Scientist: A histidine in a helix of this Bacillales acyl carrier protein meets both chains of an antibody Fv.

The target is: MSVKKQVCVLLSDQGCGVLPVDEIGEDMGLFEIGFDSLRYMEFIVLLEEHYGIQWPDDALEISSATKVKDMIGVLEGCL

The starting Fv is: VH: EVQLVQSGAEVKKPGSSVKVSCKASGYTFTSYRMHWVRQAPGQGLEWIGYINPSSGTTKYAQKFQGRVTLTSDKSTSTAYMELSSLRSEDTAVYYCARGDRRETIMDVWGQGTTVTVSS VL: DIQMTQSPSSLSASVGDRVTITCRASEHVIIFVSWYQQKPGKVPKLLIYNADDLEEGVPSRFSGSGSGTDFTLTISSLQPEDVATYYCQHNFLNPRTFGQGTRLEIK

A model of the two together, with the target as the first chain:
Amino acid sequence: MSVKKQVCVLLSDQGCGVLPVDEIGEDMGLFEIGFDSLRYMEFIVLLEEHYGIQWPDDALEISSATKVKDMIGVLEGCL
Amino acid sequence: EVQLVQSGAEVKKPGSSVKVSCKASGYTFTSYRMHWVRQAPGQGLEWIGYINPSSGTTKYAQKFQGRVTLTSDKSTSTAYMELSSLRSEDTAVYYCARGDRRETIMDVWGQGTTVTVSS
Amino acid sequence: DIQMTQSPSSLSASVGDRVTITCRASEHVIIFVSWYQQKPGKVPKLLIYNADDLEEGVPSRFSGSGSGTDFTLTISSLQPEDVATYYCQHNFLNPRTFGQGTRLEIK
Repeated sequence: MSVKKQVCVLLSDQGCGVLPVDEIGEDMGLFEIGFDSLRYMEFIVLLEEHYGIQWPDDALEISSATKVKDMIGVLEGCL
Repeated sequence: EVQLVQSGAEVKKPGSSVKVSCKASGYTFTSYRMHWVRQAPGQGLEWIGYINPSSGTTKYAQKFQGRVTLTSDKSTSTAYMELSSLRSEDTAVYYCARGDRRETIMDVWGQGTTVTVSS
Repeated sequence: DIQMTQSPSSLSASVGDRVTITCRASEHVIIFVSWYQQKPGKVPKLLIYNADDLEEGVPSRFSGSGSGTDFTLTISSLQPEDVATYYCQHNFLNPRTFGQGTRLEIK
């Protein structure tokens, strides 16, 4: 299973999110898939614990334009 | 060829400490985590913790928190596990294992280091 | 902490038998379970990761399945060299706990 697919699983209702995994696409916005600031921080903590990484401080800030693929890109840079 | 070579067997008294080394070769040391796992005689595998050599970040199982210290030396590609306040139930084979960061798995294991704690 | 409970603790089977070993997590681990084989006197060896992905070099008679809390390792046709203790481990969150092991022997 690719890191991309793993991230979608973690963003889904199996992880920190509210949507089934098959309703999450990499071009969708984080707020579009039902994330708020609390769920986002829970997701970052989950990524750090699962992958054993430290999320870059300069990548913590997100906006309404932030997409699932942006998160995948940051994570892949940490791996 | 990826290899993890551990230090030799140790015999220790209760209350003392042991430090086991694990020298890595054949890959980029800082690109993988190093896990430590032990196995008491006739028993199963028990996860101790890991270190990320690139950052020095460690995670420990609660059972070992306060008694175990994991360190690494990037210049020698060597990971270390130190266990203090040894008791007879710490008698085990101690393994290091390389941790693939993408799959979060232990894909290469050291040969093991037998630590015997007896009075 | 997430506990992994294996069943059975030991089993004996004949060459050619289909062997099934199960592992139950105390909390949901999604698909993040690995299976390891430890032959007598040897170090553990990774067989399966992410529940059903076969590690390179592992014979195709080994397979894994499951998600959530219930996971299975299957050997489709037992061979003499498969005598070992088998361990599951979750890799979802810390600590990365192992199951207690299943000892497999040949009748």

Colleague: That is H50. Numbering is sequential along each chain; binder residues carry VH or VL, and the rest are the target's. All structures and binding effects here are computed, not measured.

Scientist: VL I30 touches Q14, while VL F92 contacts L46 and H50. Does VL I30L/F92Y raise predicted binding?

Colleague: It does, and becomes the working design. The tyrosine keeps the old contacts, while the leucine adds V9 and L10, perhaps covering that hydrophobic patch better. VL D52 also gains a salt bridge to K5. Neither mutation can take sole credit.

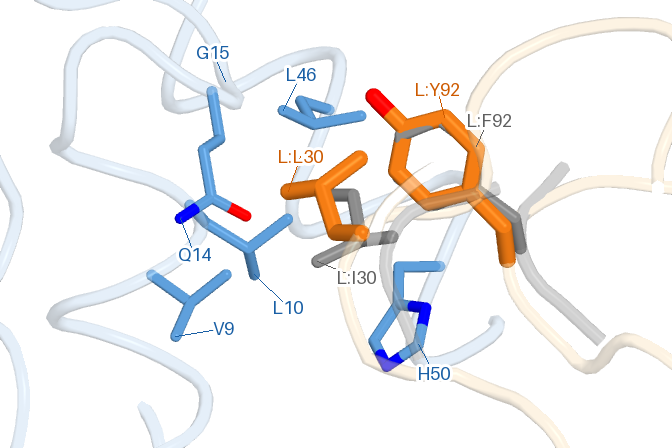
VL I30L/F92Y near V9, L10, Q14, L46 and H50, with old side chains gray, new ones orange and target residues blue. Throughout, dashed lines are the polar contacts of just the one model drawn; only those that persist from model to model count as bonds in the text.

Scientist: VH R102 contacts V3, Q6 and L79 and pairs with E76; VL F32 lies against Q6, L10 and H50. Is VH R102N/VL F32N deleterious?

Colleague: Yes, severely, in the prediction. The asparagines hydrogen-bond to M1's backbone and Q6, respectively, but lose L79, E76, L10 and H50. Small polar groups probably cannot replace so much packing.

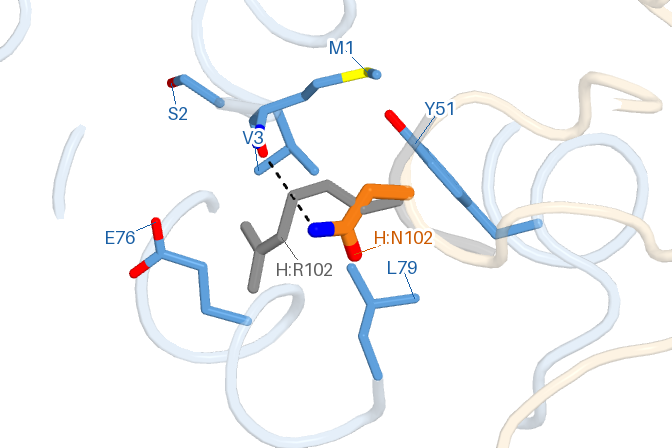
VH R102N near M1, V3, E76 and L79.

Scientist: VH T104 rests on H50 and Y51. Would VH T104L strengthen the grip?

Colleague: Yes, the modelled grip strengthens, so it stays. Leucine meets the same rings, probably fitting them better with its nonpolar branch. VL N50 also gains hydrogen bonds to S2 and Q6.

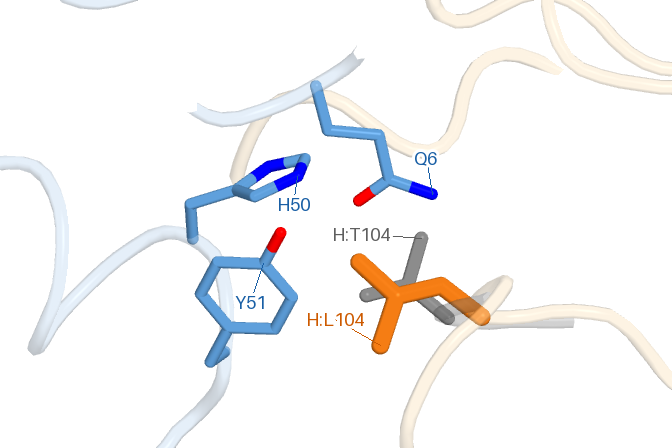
VH T104L beside H50 and Y51.

Scientist: VH R33 hydrogen-bonds to Y51's backbone, VH R102 contacts V3, Q6 and E76, and VH I105 has no steady partner. How does VH R33F/R102Y/I105V alter recognition?

Colleague: Predicted recognition improves, and all three carry forward. Phenylalanine settles against G52, while valine stays out of contact. Tyrosine gives up the E76 salt bridge but covers M1, V3 and L79, retaining the backbone bond to Q6. Nonpolar coverage may matter more than charge here.

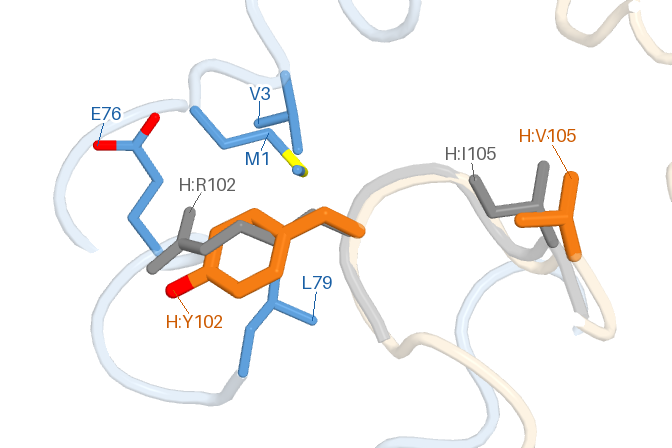
VH R102Y/I105V, with M1, V3, E76 and L79 drawn.

Scientist: VL I31 touches K5 and V9, VL N50 grazes K5 and Q6, VL L93 touches E49, and VL R96 hydrogen-bonds to the E49 and H50 backbone. Does VL I31M/N50H/L93Y/R96M raise binding?

Colleague: It doesn't; predicted binding falls sharply. The histidine engages K5 and Q6, but VL M31 trades K5 for Q14, the tyrosine only skims the surface, and VL M96 loses contact. Packing on G52, H50 and L10 also suffers elsewhere, so no single cause stands out.

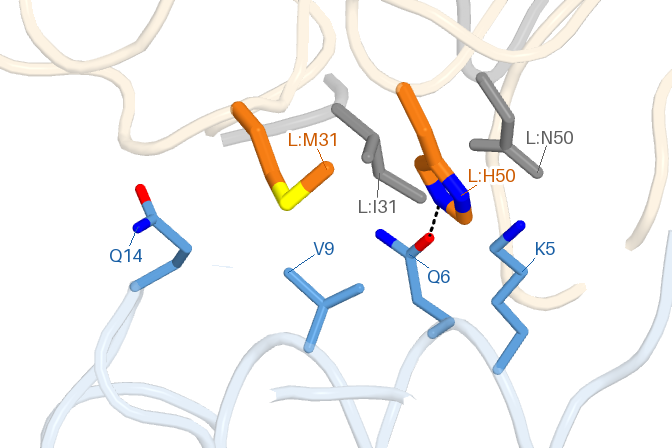
VL I31M/N50H near K5, Q6, V9 and Q14.

Scientist: VL L93 touches E49 and VL N94 brushes it; VH M106 and VL P95 lack steady contacts. Is VH M106L with VL L93S/N94G/P95T deleterious?

Colleague: No, it is predicted to be advantageous and becomes the working design. Serine hydrogen-bonds to E49 and, through its backbone, H50; glycine bonds backbone to backbone with E49. The other two remain out of contact. Small residues may let the loop approach closely, offsetting the hydrogen bonds lost by VL Y92 and VL R96.

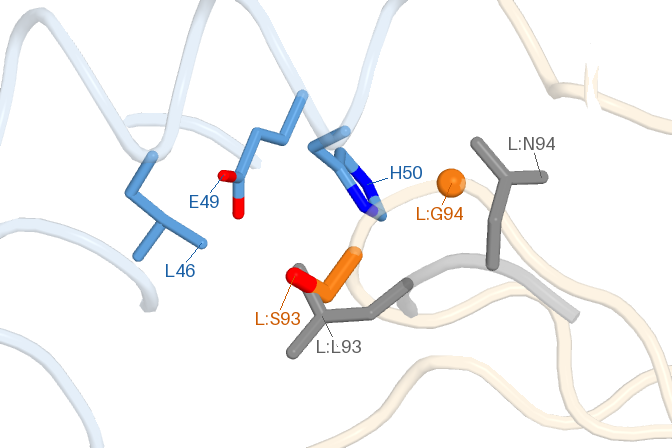
VL L93S/N94G near L46, E49 and H50.

Scientist: VH F33 touches G52, VH D100 grazes M1, VL L30 covers V9, L10 and Q14, and VL S93 bonds to E49 and H50. Would VH F33S/D100N with VL L30Y/S93G strengthen the grip?

Colleague: No, the modelled grip weakens greatly. Tyrosine reaches G15 and Q14's backbone but leaves L10. Serine loses G52, asparagine still only grazes M1, and the loop's hydrogen bonds to E49 vanish. These losses probably add up.

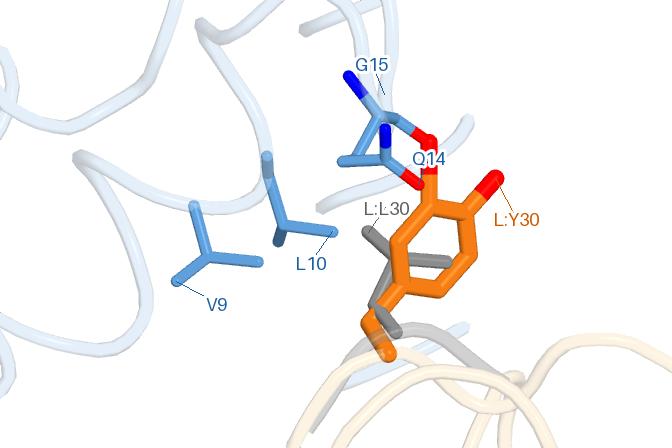
VL L30Y near V9, L10, Q14 and G15.

Scientist: VL N91 and VL G94 make backbone bonds to H50 and E49, respectively, and VL Y92 touches L46. How does VL N91S/Y92N/G94L alter recognition?

Colleague: Predicted recognition worsens markedly. Asparagine bonds to H50 and leucine leans on E49, but both backbone bonds and the L46 contact disappear. The loop may no longer seat properly against the helix.

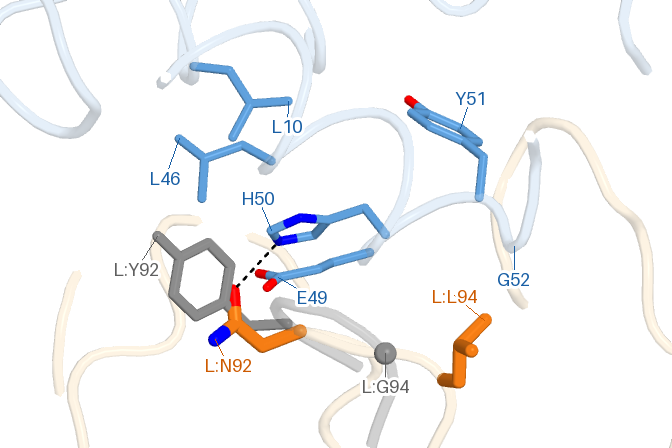
VL Y92N/G94L near L46, E49 and H50.

Scientist: VL S93 hydrogen-bonds to E49 and H50. Does VL S93Q raise binding?

Colleague: It doesn't; predicted binding is about flat, so serine stays. Glutamine keeps the backbone bond to H50 and exchanges E49 for packing on L46, apparently an even trade.

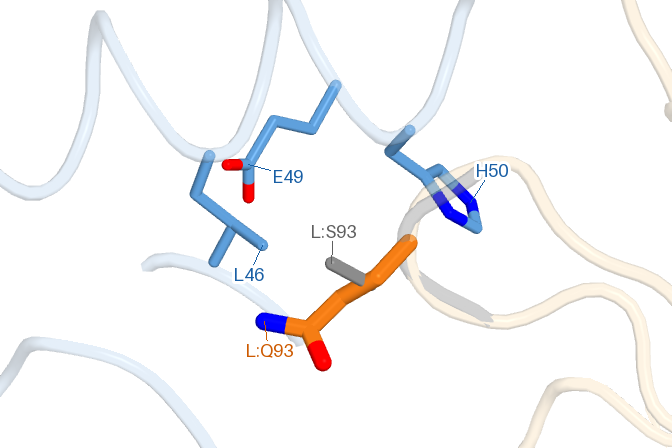
VL S93Q near L46, E49 and H50.

Scientist: VH F33 sits against G52, and VH L104 against H50 and Y51. Is VH F33Y/L104F deleterious?

Colleague: Yes, strongly, as modelled. Tyrosine hydrogen-bonds to the Y51 and G52 backbone, and phenylalanine keeps leucine's partners, while VH E103 loses its bond to Q6. Extra bulk might shift the fit, but the contacts don't clearly explain so large a drop.

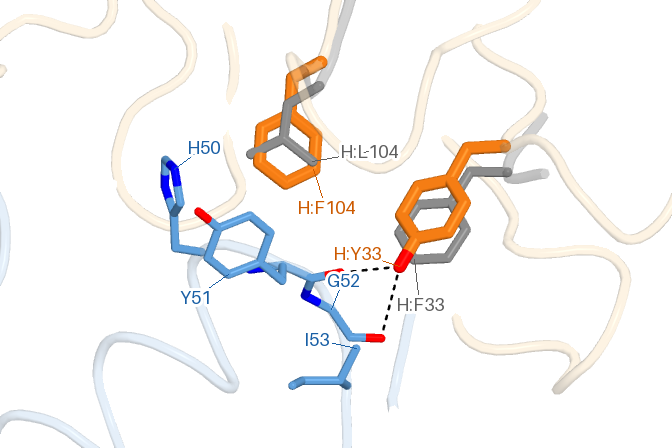
VH F33Y/L104F near H50, Y51 and G52.

Scientist: VH F33 touches G52, VH Y102 covers M1, V3 and L79, VH E103 bonds to Q6, and VL Y92 touches L46. Would VH F33V/Y102I/E103D with VL Y92I strengthen the grip?

Colleague: No, the predicted grip weakens. Aspartate preserves the Q6 bond, but the smaller replacements for the three rings lose G52, V3, L79 and L46. They probably lack the reach.

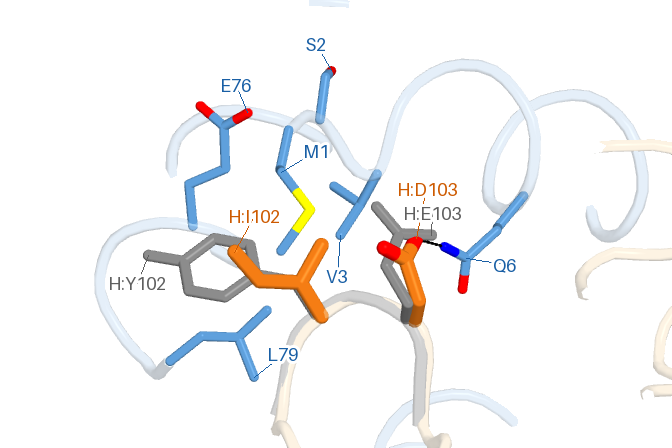
VH Y102I/E103D near M1, V3, Q6 and L79.

Scientist: VH D100 grazes M1, and VL F32 contacts Q6, L10 and H50. How does VH D100N/VL F32L alter recognition?

Colleague: Modelled recognition becomes much worse. Asparagine packs against M1, but leucine misses L10, and VL N91 loses its bond to H50. The ring may be needed to span both helices, though neither replacement of it came alone.

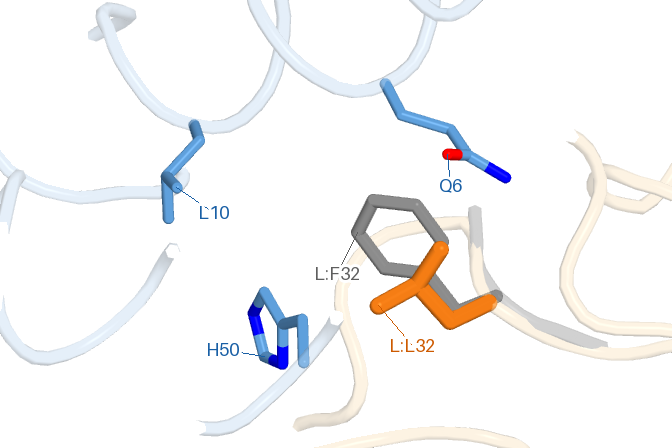
VL F32L near Q6, L10 and H50.

Scientist: VL I31 lies against K5 and V9. Does VL I31F raise binding?

Colleague: It doesn't; predicted binding drops steeply. Phenylalanine keeps both partners and adds Q6, so the contacts don't explain it. The ring may fit poorly against this helix.

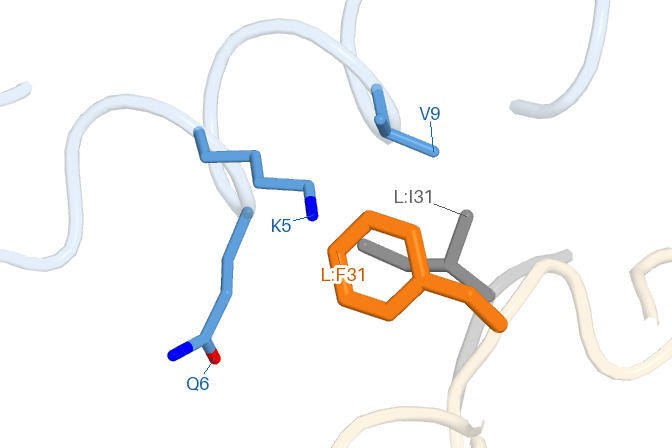
VL I31F near K5, Q6 and V9.

Scientist: VH N52 only brushes the target's G52. Is VH N52S deleterious?

Colleague: No, it is predicted to be roughly neutral, and the working design stands. Serine makes no steady contact, suggesting that this edge position contributes little.

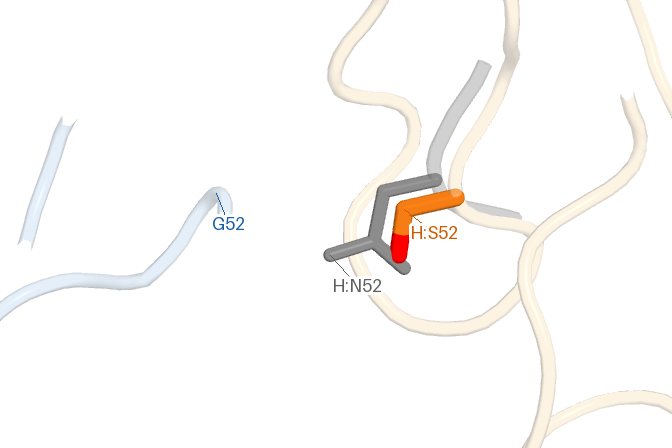
VH N52S near the target's G52.

Scientist: VH F33 touches G52, and VL L30 covers V9, L10 and Q14. Would VH F33L/VL L30N strengthen the grip?

Colleague: No, the modelled grip is far weaker. Leucine misses G52 and asparagine misses L10. Both lost contacts plausibly matter, but their shares can't be separated.

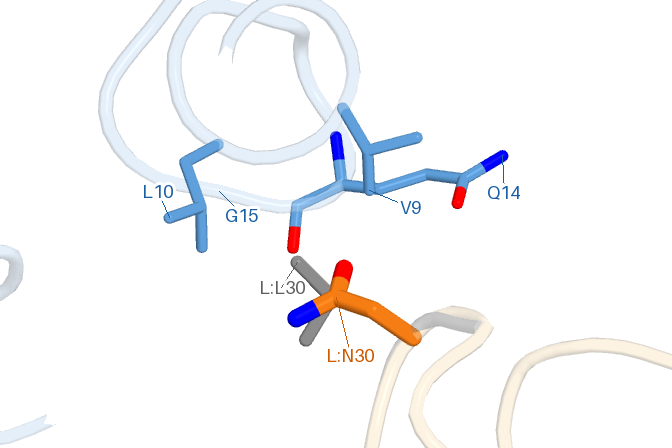
VL L30N near V9, L10, Q14 and G15.

Scientist: Which candidate comes out best?

Colleague: The one carrying VH R33F/R102Y/T104L/I105V/M106L and VL I30L/F92Y/L93S/N94G/P95T. Its predicted binding is far better than the start's, with a confidently modelled interface.

Its sequence is: VH: EVQLVQSGAEVKKPGSSVKVSCKASGYTFTSYFMHWVRQAPGQGLEWIGYINPSSGTTKYAQKFQGRVTLTSDKSTSTAYMELSSLRSEDTAVYYCARGDRYELVLDVWGQGTTVTVSS VL: DIQMTQSPSSLSASVGDRVTITCRASEHVLIFVSWYQQKPGKVPKLLIYNADDLEEGVPSRFSGSGSGTDFTLTISSLQPEDVATYYCQHNYSGTRTFGQGTRLEIK

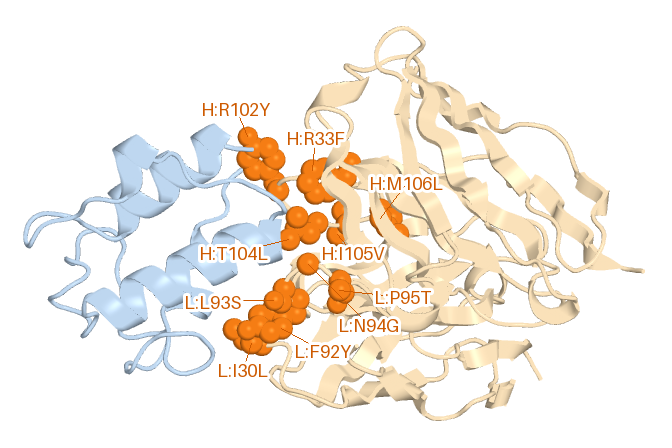
The final complex, target pale blue and binder pale orange, with side chains changed from the start as orange spheres.

Scientist: What does this target want from a binder?

Colleague: The predictions favor nonpolar packing of the right size: leucine at VL 30 over V9 and L10, isoleucine at VL 31, and leucine at VH 104 against H50 and Y51. They favor rings at VL 32 across Q6, L10 and H50, VL 92 on L46, VH 33 on G52, and VH 102 over M1, V3 and L79, although the evidence for these comes from combined mutations.

Polar contacts complete the modelled interface. VL N91, VL S93 and VL G94 use their backbones to bond with H50 and E49, VH E103 bonds to Q6, and VL D52 and VL D53 pair with K5. VL 93 tolerates glutamine, and VH 52 serine. The predictions argue against phenylalanine at VL 31 and, less directly, against shrinking the rings, losing L10 coverage, or giving up that packing for extra hydrogen bonds.